Researcher: The target is an arthropod PNT domain-containing protein, possibly just one domain of it.

Target sequence: MPAQVPPLTPGTNKKMTEALKASFASWEKEQIKLNIVKDPREWNETAVEHWLSWAIREFSLEGVKLQQFCMRGKDICAMGKEAFLARAPPFMGDILWEHLEILQKGVEYTDCYPP

The starting binder is a 94-residue minibinder: NKRLRELTELAKRRFRVLDAAFDMYAERIERYIERGELKEARKNFREVKKNEAAIRRLFKKESKKIDSEEVKRIHKKILKRVKEVEKKLKKAEN

Predicted starting complex, target first:
Amino acid sequence: MPAQVPPLTPGTNKKMTEALKASFASWEKEQIKLNIVKDPREWNETAVEHWLSWAIREFSLEGVKLQQFCMRGKDICAMGKEAFLARAPPFMGDILWEHLEILQKGVEYTDCYPP
Amino acid sequence: NKRLRELTELAKRRFRVLDAAFDMYAERIERYIERGELKEARKNFREVKKNEAAIRRLFKKESKKIDSEEVKRIHKKILKRVKEVEKKLKKAEN
Repeated sequence: MPAQVPPLTPGTNKKMTEALKASFASWEKEQIKLNIVKDPREWNETAVEHWLSWAIREFSLEGVKLQQFCMRGKDICAMGKEAFLARAPPFMGDILWEHLEILQKGVEYTDCYPP
Repeated sequence: NKRLRELTELAKRRFRVLDAAFDMYAERIERYIERGELKEARKNFREVKKNEAAIRRLFKKESKKIDSEEVKRIHKKILKRVKEVEKKLKKAEN
């Protein structure tokens, strides 16, 4: 059976996070254009598709199959890192998951956890 | 001009993210080697090679549109790291 993905050192994780922060303005423009809410846990299936399409263009991702993600944002956010990475090509899934995590953590003072 | 600046900044963002992804995979392969899980290390290295080919194509495409010393530097760094990981994997297989 394949082994579990080893955890990364904090410095390696931080480098990915910092690199992805440069794309926040680009995603924010897309959100405004398409009227997509900030909290990915509240995205419908169409918003998830828009996010993936944007990320494919922004990061020049190859082999990401949108059909693997026909689900709500709350379902993607809740599935866990390992399940998410299994649905995407290596490299591409790691980039996508980290961006999704940043978006979830980026919800601030106005963040009201749903009832 | 505005378009050239936008294309240059996009290329920089892409290569910075790719650099971080190669770092992640290099570390994962090293961890798999340390754990004696050579099948997983080889599987991950095959993905590194696929993405090395992809980044070579991207670099060629971007170099036609923009000229950035940072993008050139990152591209060379990634290729060097792939060679270093390959050496470690081959050594572990002996």

What is the site like?

Modeller: Target helices supply hydrophobic Met16, Met92 and Ile95 and charged Lys15, Glu58 and Asp94, while loops contribute Pro6, Leu8, Ser60 and Phe91. All structures and outcomes here are computed, not measured. Each trial modifies the best design so far, the template.

Researcher: How does a binder with aspartate 23 to isoleucine, tyrosine 25 to phenylalanine and arginine 35 to histidine rank?

Modeller: Below the template in predicted binding. Binder residues 19 and 23 lose their salt bridges to target Lys15, and Phe25 cannot hydrogen-bond to target Asp94 or the Phe91 backbone. Either loss could matter.

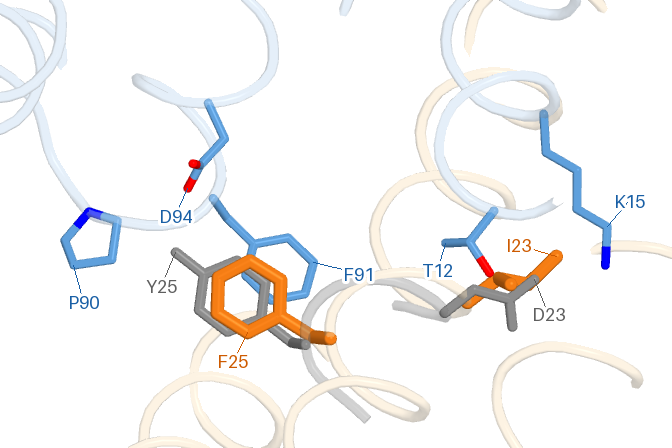
Tyrosine 25 to phenylalanine and aspartate 23 to isoleucine near target Lys15, Phe91 and Asp94, with old side chains gray, new ones orange and target residues blue. These views use one predicted model apiece and draw its polar contacts as dashes; the text follows the consensus of the predictions, so the two can differ.

Researcher: Is the target bound less tightly after methionine 24 to valine?

Modeller: Yes, far less tightly, by prediction. Valine keeps target Leu8 and Thr12 but loses Met16 and Asp94, and binder Tyr25 also lets go of Asp94. Valine is probably too short.

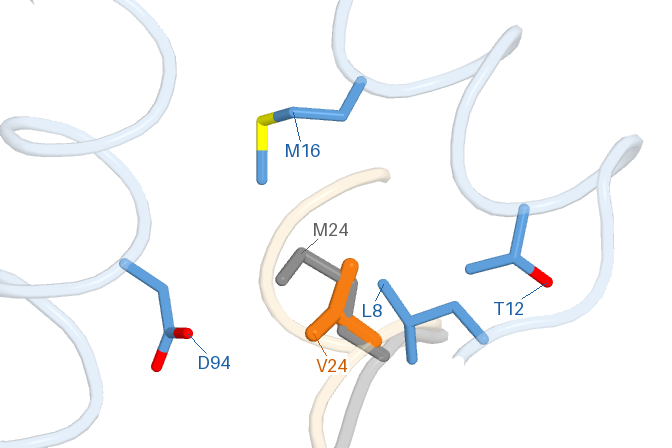
Methionine 24 to valine beside target Leu8, Thr12, Met16 and Asp94.

Researcher: Do alanine 20 to isoleucine, tyrosine 32 to threonine and glutamate 40 to glutamine make the binder stick better?

Modeller: No, modelled binding is much worse. Thr32 only grazes target Pro6, Gln40 leaves the target's N-terminus, and the salt bridges to target Lys15 vanish. Ile20 may crowd that lysine, but no mutation is isolated.

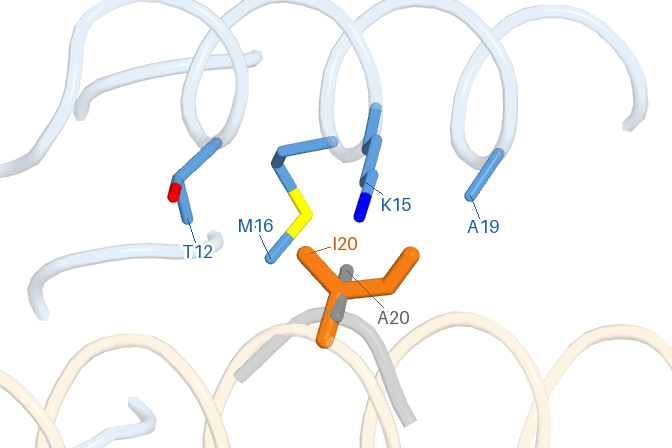
Alanine 20 to isoleucine beside target Lys15, Met16 and Ala19.

Researcher: Suppose we introduce phenylalanine 22 to tyrosine. What happens?

Modeller: Binding is expected to weaken. Either ring rests on target Phe91, but binder Tyr25 stops packing against target Asp94. The added hydroxyl may disturb the local fit.

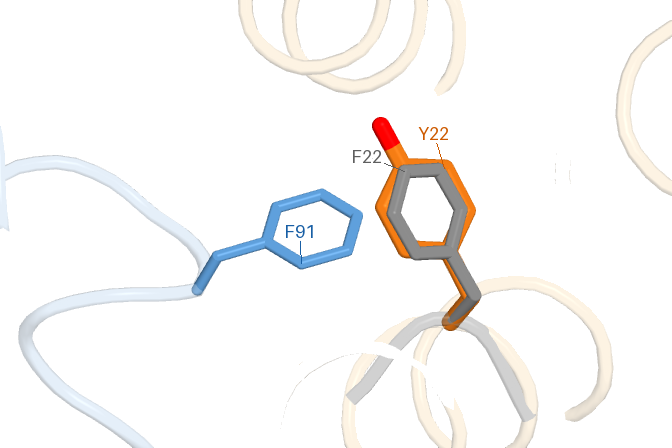
Phenylalanine 22 to tyrosine beside target Phe91.

Researcher: Where does leucine 10 to arginine rank?

Modeller: Below the template, as computed. Leucine in the binder's first helix lies against target Glu58. Arginine hardly reaches it and forms no salt bridge, apparently giving up packing without a charge reward.

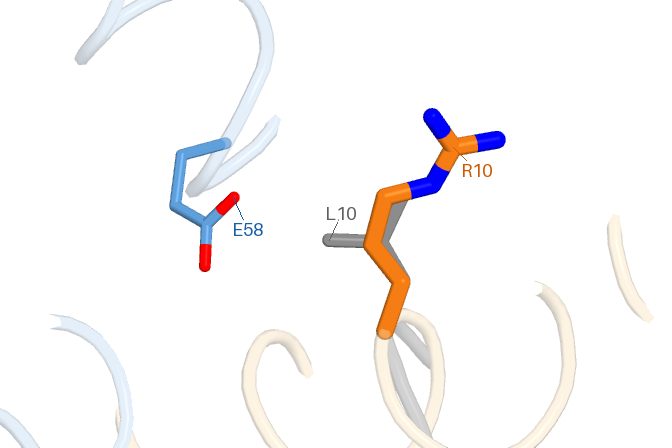
Leucine 10 to arginine beside target Glu58.

Researcher: Does aspartate 23 to tyrosine loosen binding?

Modeller: Yes, the predicted hold is weaker. The ring lies against target Thr12 and Lys15, but that seems a poor exchange for aspartate's salt bridge to the lysine.

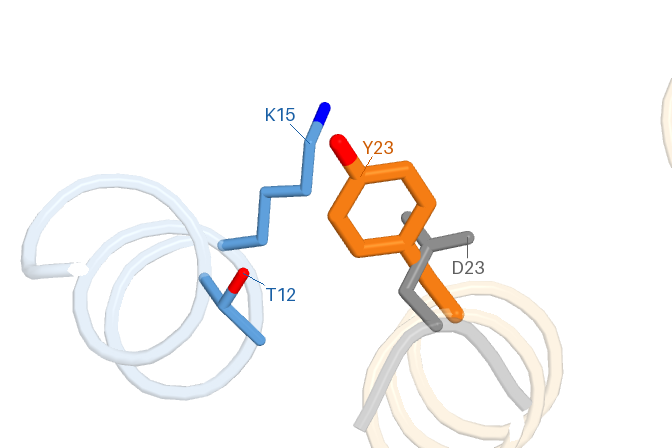
Aspartate 23 to tyrosine beside target Thr12 and Lys15.

Researcher: Do arginine 16 to serine, methionine 24 to leucine and arginine 35 to asparagine improve binding?

Modeller: No, they worsen it in the prediction. Both arginines only skim the target, whereas Leu24 loses target Thr12, Met16 and Asp94, keeping just Leu8. That echoes valine, though the mutations come together.

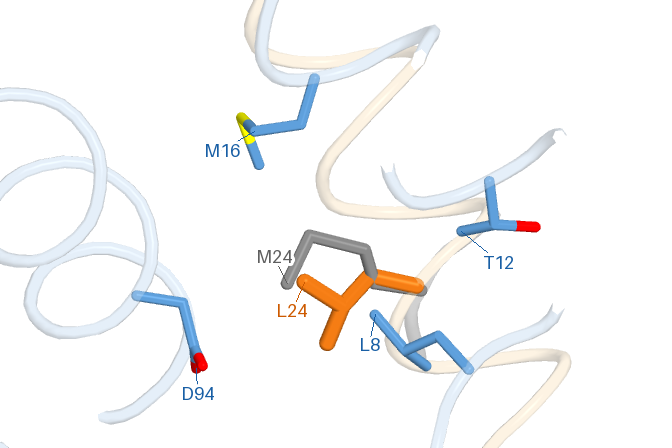
Methionine 24 to leucine beside target Leu8, Thr12, Met16 and Asp94.

Researcher: What would glutamate 47 to leucine do?

Modeller: It is predicted to improve binding, so this becomes the template. Leucine, in the binder's second helix, touches target Pro90 less than glutamate does. Binder Arg35 gains a hydrogen bond to the target's Gln4 backbone, but some packing elsewhere is lost, so the contacts offer no clear explanation.

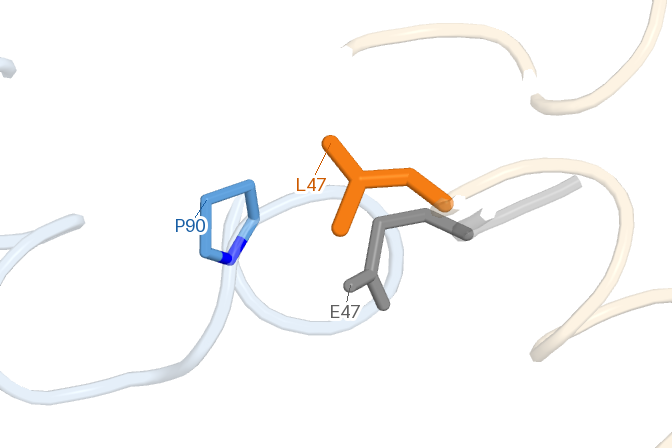
Glutamate 47 to leucine beside target Pro90.

Researcher: How do alanine 20 to asparagine, alanine 54 to glycine and lysine 77 to glutamine rank together?

Modeller: Far below the template in computed binding. Asn20 hydrogen-bonds to the backbone of target Lys15, and Gln77 removes a positive charge near it, yet the salt bridges to that lysine disappear, as in the Ile20 trial. Gly54 also loses packing on target Glu62 and may destabilize its helix.

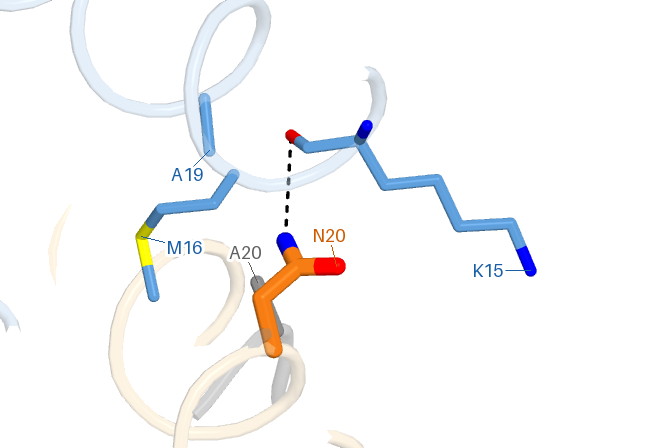
Alanine 20 to asparagine beside target Lys15, Met16 and Ala19.

Researcher: Is the target held less tightly after tyrosine 32 to phenylalanine?

Modeller: Yes, much less tightly in the model. Both rings pack against target Pro6. The hydroxyl seems to matter, though this template's contacts don't show why.

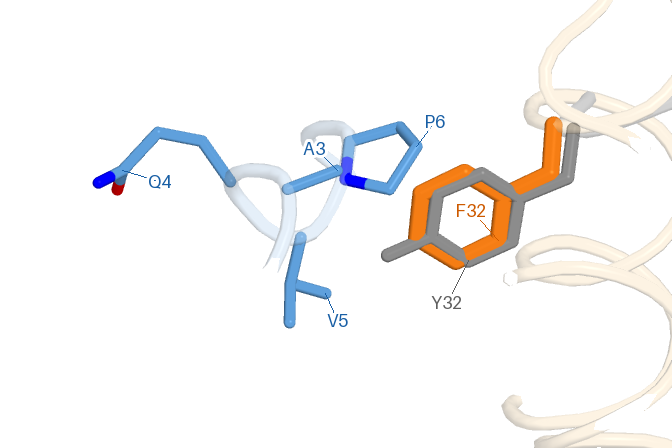
Tyrosine 32 to phenylalanine beside target Gln4, Val5 and Pro6.

Researcher: Does aspartate 23 to tryptophan help the binder stick?

Modeller: No, predicted binding gets worse. Tryptophan leans on target Lys15 but cannot form the salt bridge. Every replacement here suggests that charge matters more than bulk.

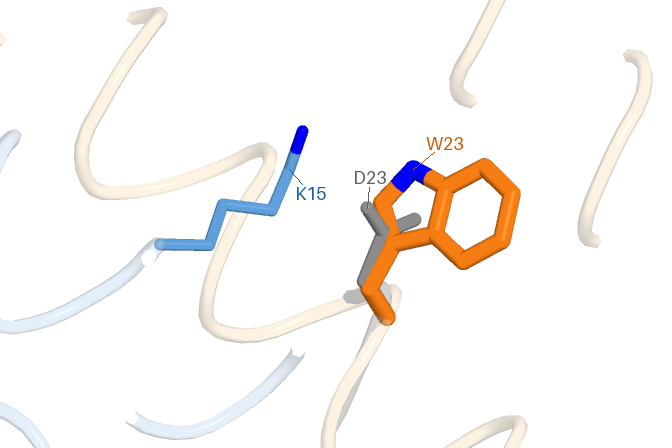
Aspartate 23 to tryptophan beside target Lys15.

Researcher: Suppose we combine leucine 18 to tryptophan, alanine 21 to valine and alanine 54 to tyrosine?

Modeller: Binding is expected to improve, and all three enter the template. Where leucine only brushes target Phe91, Met92 and Ile95, Trp18 packs against them and hydrogen-bonds to the Phe59 backbone. Val21 adds target Met16, while Tyr54 reaches target Met92 and hydrogen-bonds to Ser60. They plausibly fill spare hydrophobic space, but their shares are unknown.

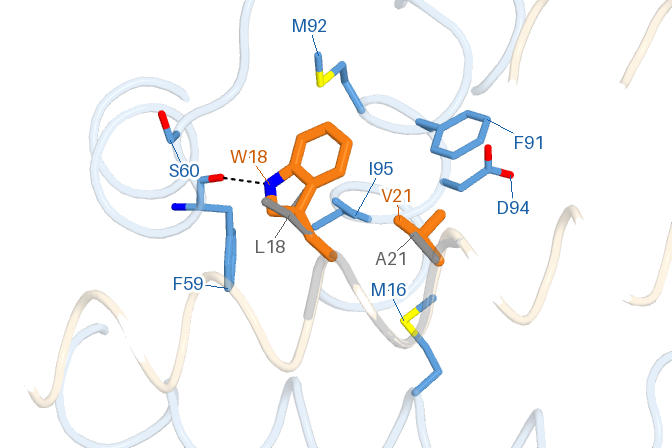
Leucine 18 to tryptophan and alanine 21 to valine among target Met16, Phe59, Phe91, Met92 and Ile95.

Researcher: How does arginine 28 to glutamine rank?

Modeller: About level with the template in predicted binding, so arginine stays. Both pack on target Val5. The starting design's salt bridge from Arg28 to target Asp94 is already absent, so the charge probably contributes little.

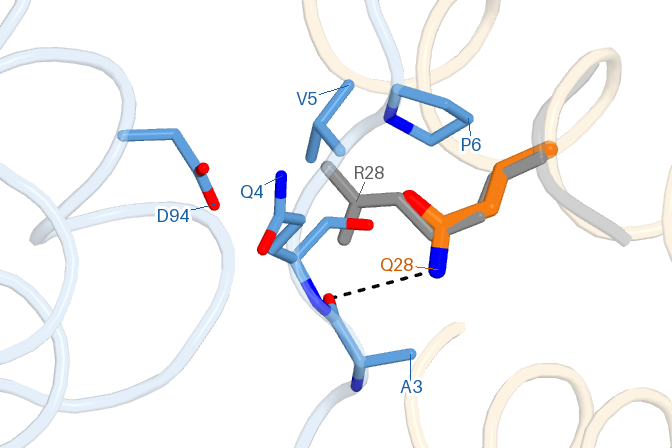
Arginine 28 to glutamine near target Val5 and Asp94.

Researcher: Is binding weaker after tyrosine 25 to valine?

Modeller: Yes, by prediction. Valine still touches target Phe91 but loses the packing and hydrogen bond with Asp94. Phenylalanine loses these too, which points to the hydroxyl.

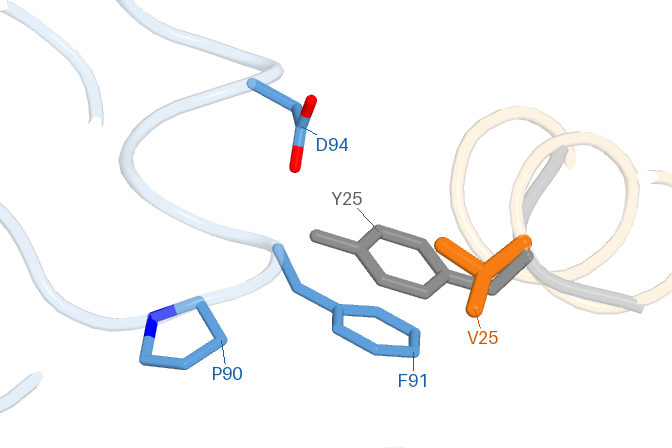
Tyrosine 25 to valine beside target Pro90, Phe91 and Asp94.

Researcher: Does methionine 24 to arginine strengthen binding?

Modeller: No, modelled binding stays roughly where it is, and methionine remains. Arginine packs on target Leu8 and Met16 and forms salt bridges with Asp94 and Glu98, perhaps offset by nearby target Lys81. Unlike valine and leucine, it shares methionine's reach.

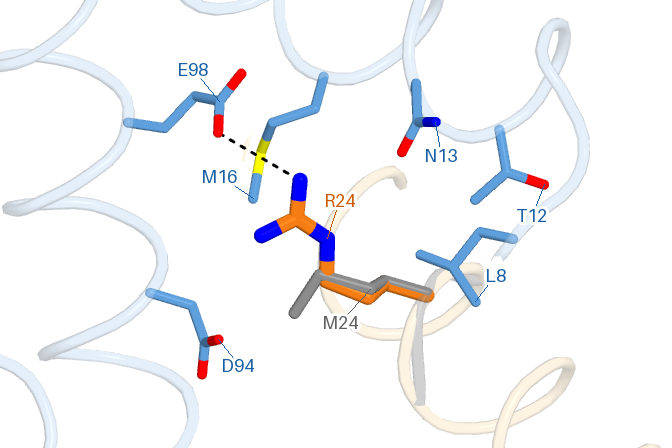
Methionine 24 to arginine among target Leu8, Met16, Asp94 and Glu98.

Researcher: What happens with valine 21 to leucine?

Modeller: Binding is expected to weaken. Both touch target Met16, Phe91 and Ile95, so the contacts leave this unexplained. Leucine may be too large for the space.

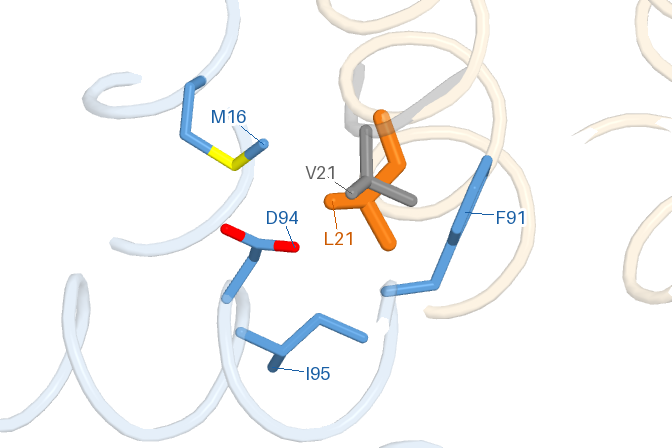
Valine 21 to leucine among target Met16, Phe91 and Ile95.

Researcher: Where does lysine 77 to arginine rank?

Modeller: About level in computed binding, so lysine stays. Either way, the binder's third helix places a positive charge near target Lys15, presumably with similar repulsion.

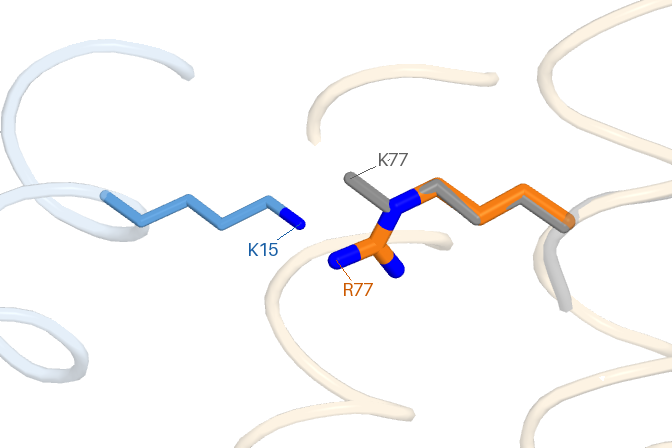
Lysine 77 to arginine near target Lys15.

Researcher: Which design is best overall?

Modeller: The one carrying leucine 18 to tryptophan, alanine 21 to valine, glutamate 47 to leucine and alanine 54 to tyrosine. It is predicted to bind far better than the start, with a confidently modelled interface.

Final sequence: NKRLRELTELAKRRFRVWDAVFDMYAERIERYIERGELKEARKNFRLVKKNEAYIRRLFKKESKKIDSEEVKRIHKKILKRVKEVEKKLKKAEN

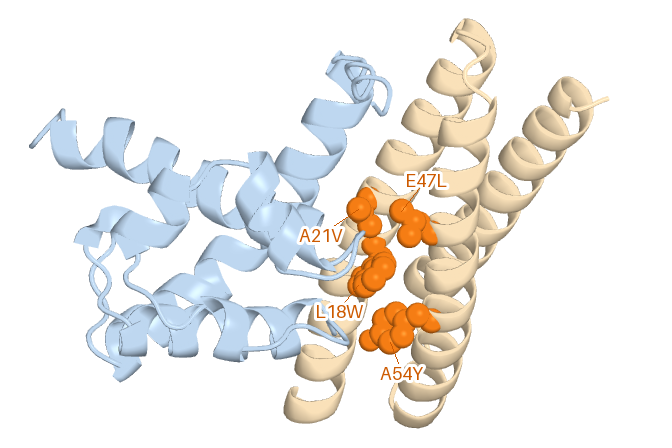
The final complex, with the target pale blue, the binder pale orange and side chains that differ from the start as orange spheres.

Researcher: What does this target want from a binder?

Modeller: The predictions favor close hydrophobic packing around target Met16, Phe91, Met92 and Ile95, supplied by binder Val17 and Phe22 plus the combination of Trp18, Val21 and Tyr54. On the binder, they also favor aspartate at 23 for target Lys15, a long, flexible side chain at 24, tyrosines at 25 and 32, and leucines at 10 and 47. Binder Arg13, Arg14 and Glu27 provide further polar contacts, though no trial tests them.

They argue against shorter, branched residues at 24, leucine at 21, tyrosine at 22, arginine at 10, trading the charge at 23 for bulk, and removing the hydroxyl at 32 or probably 25. Position 20 seems best kept small, although that evidence comes only from combined mutations.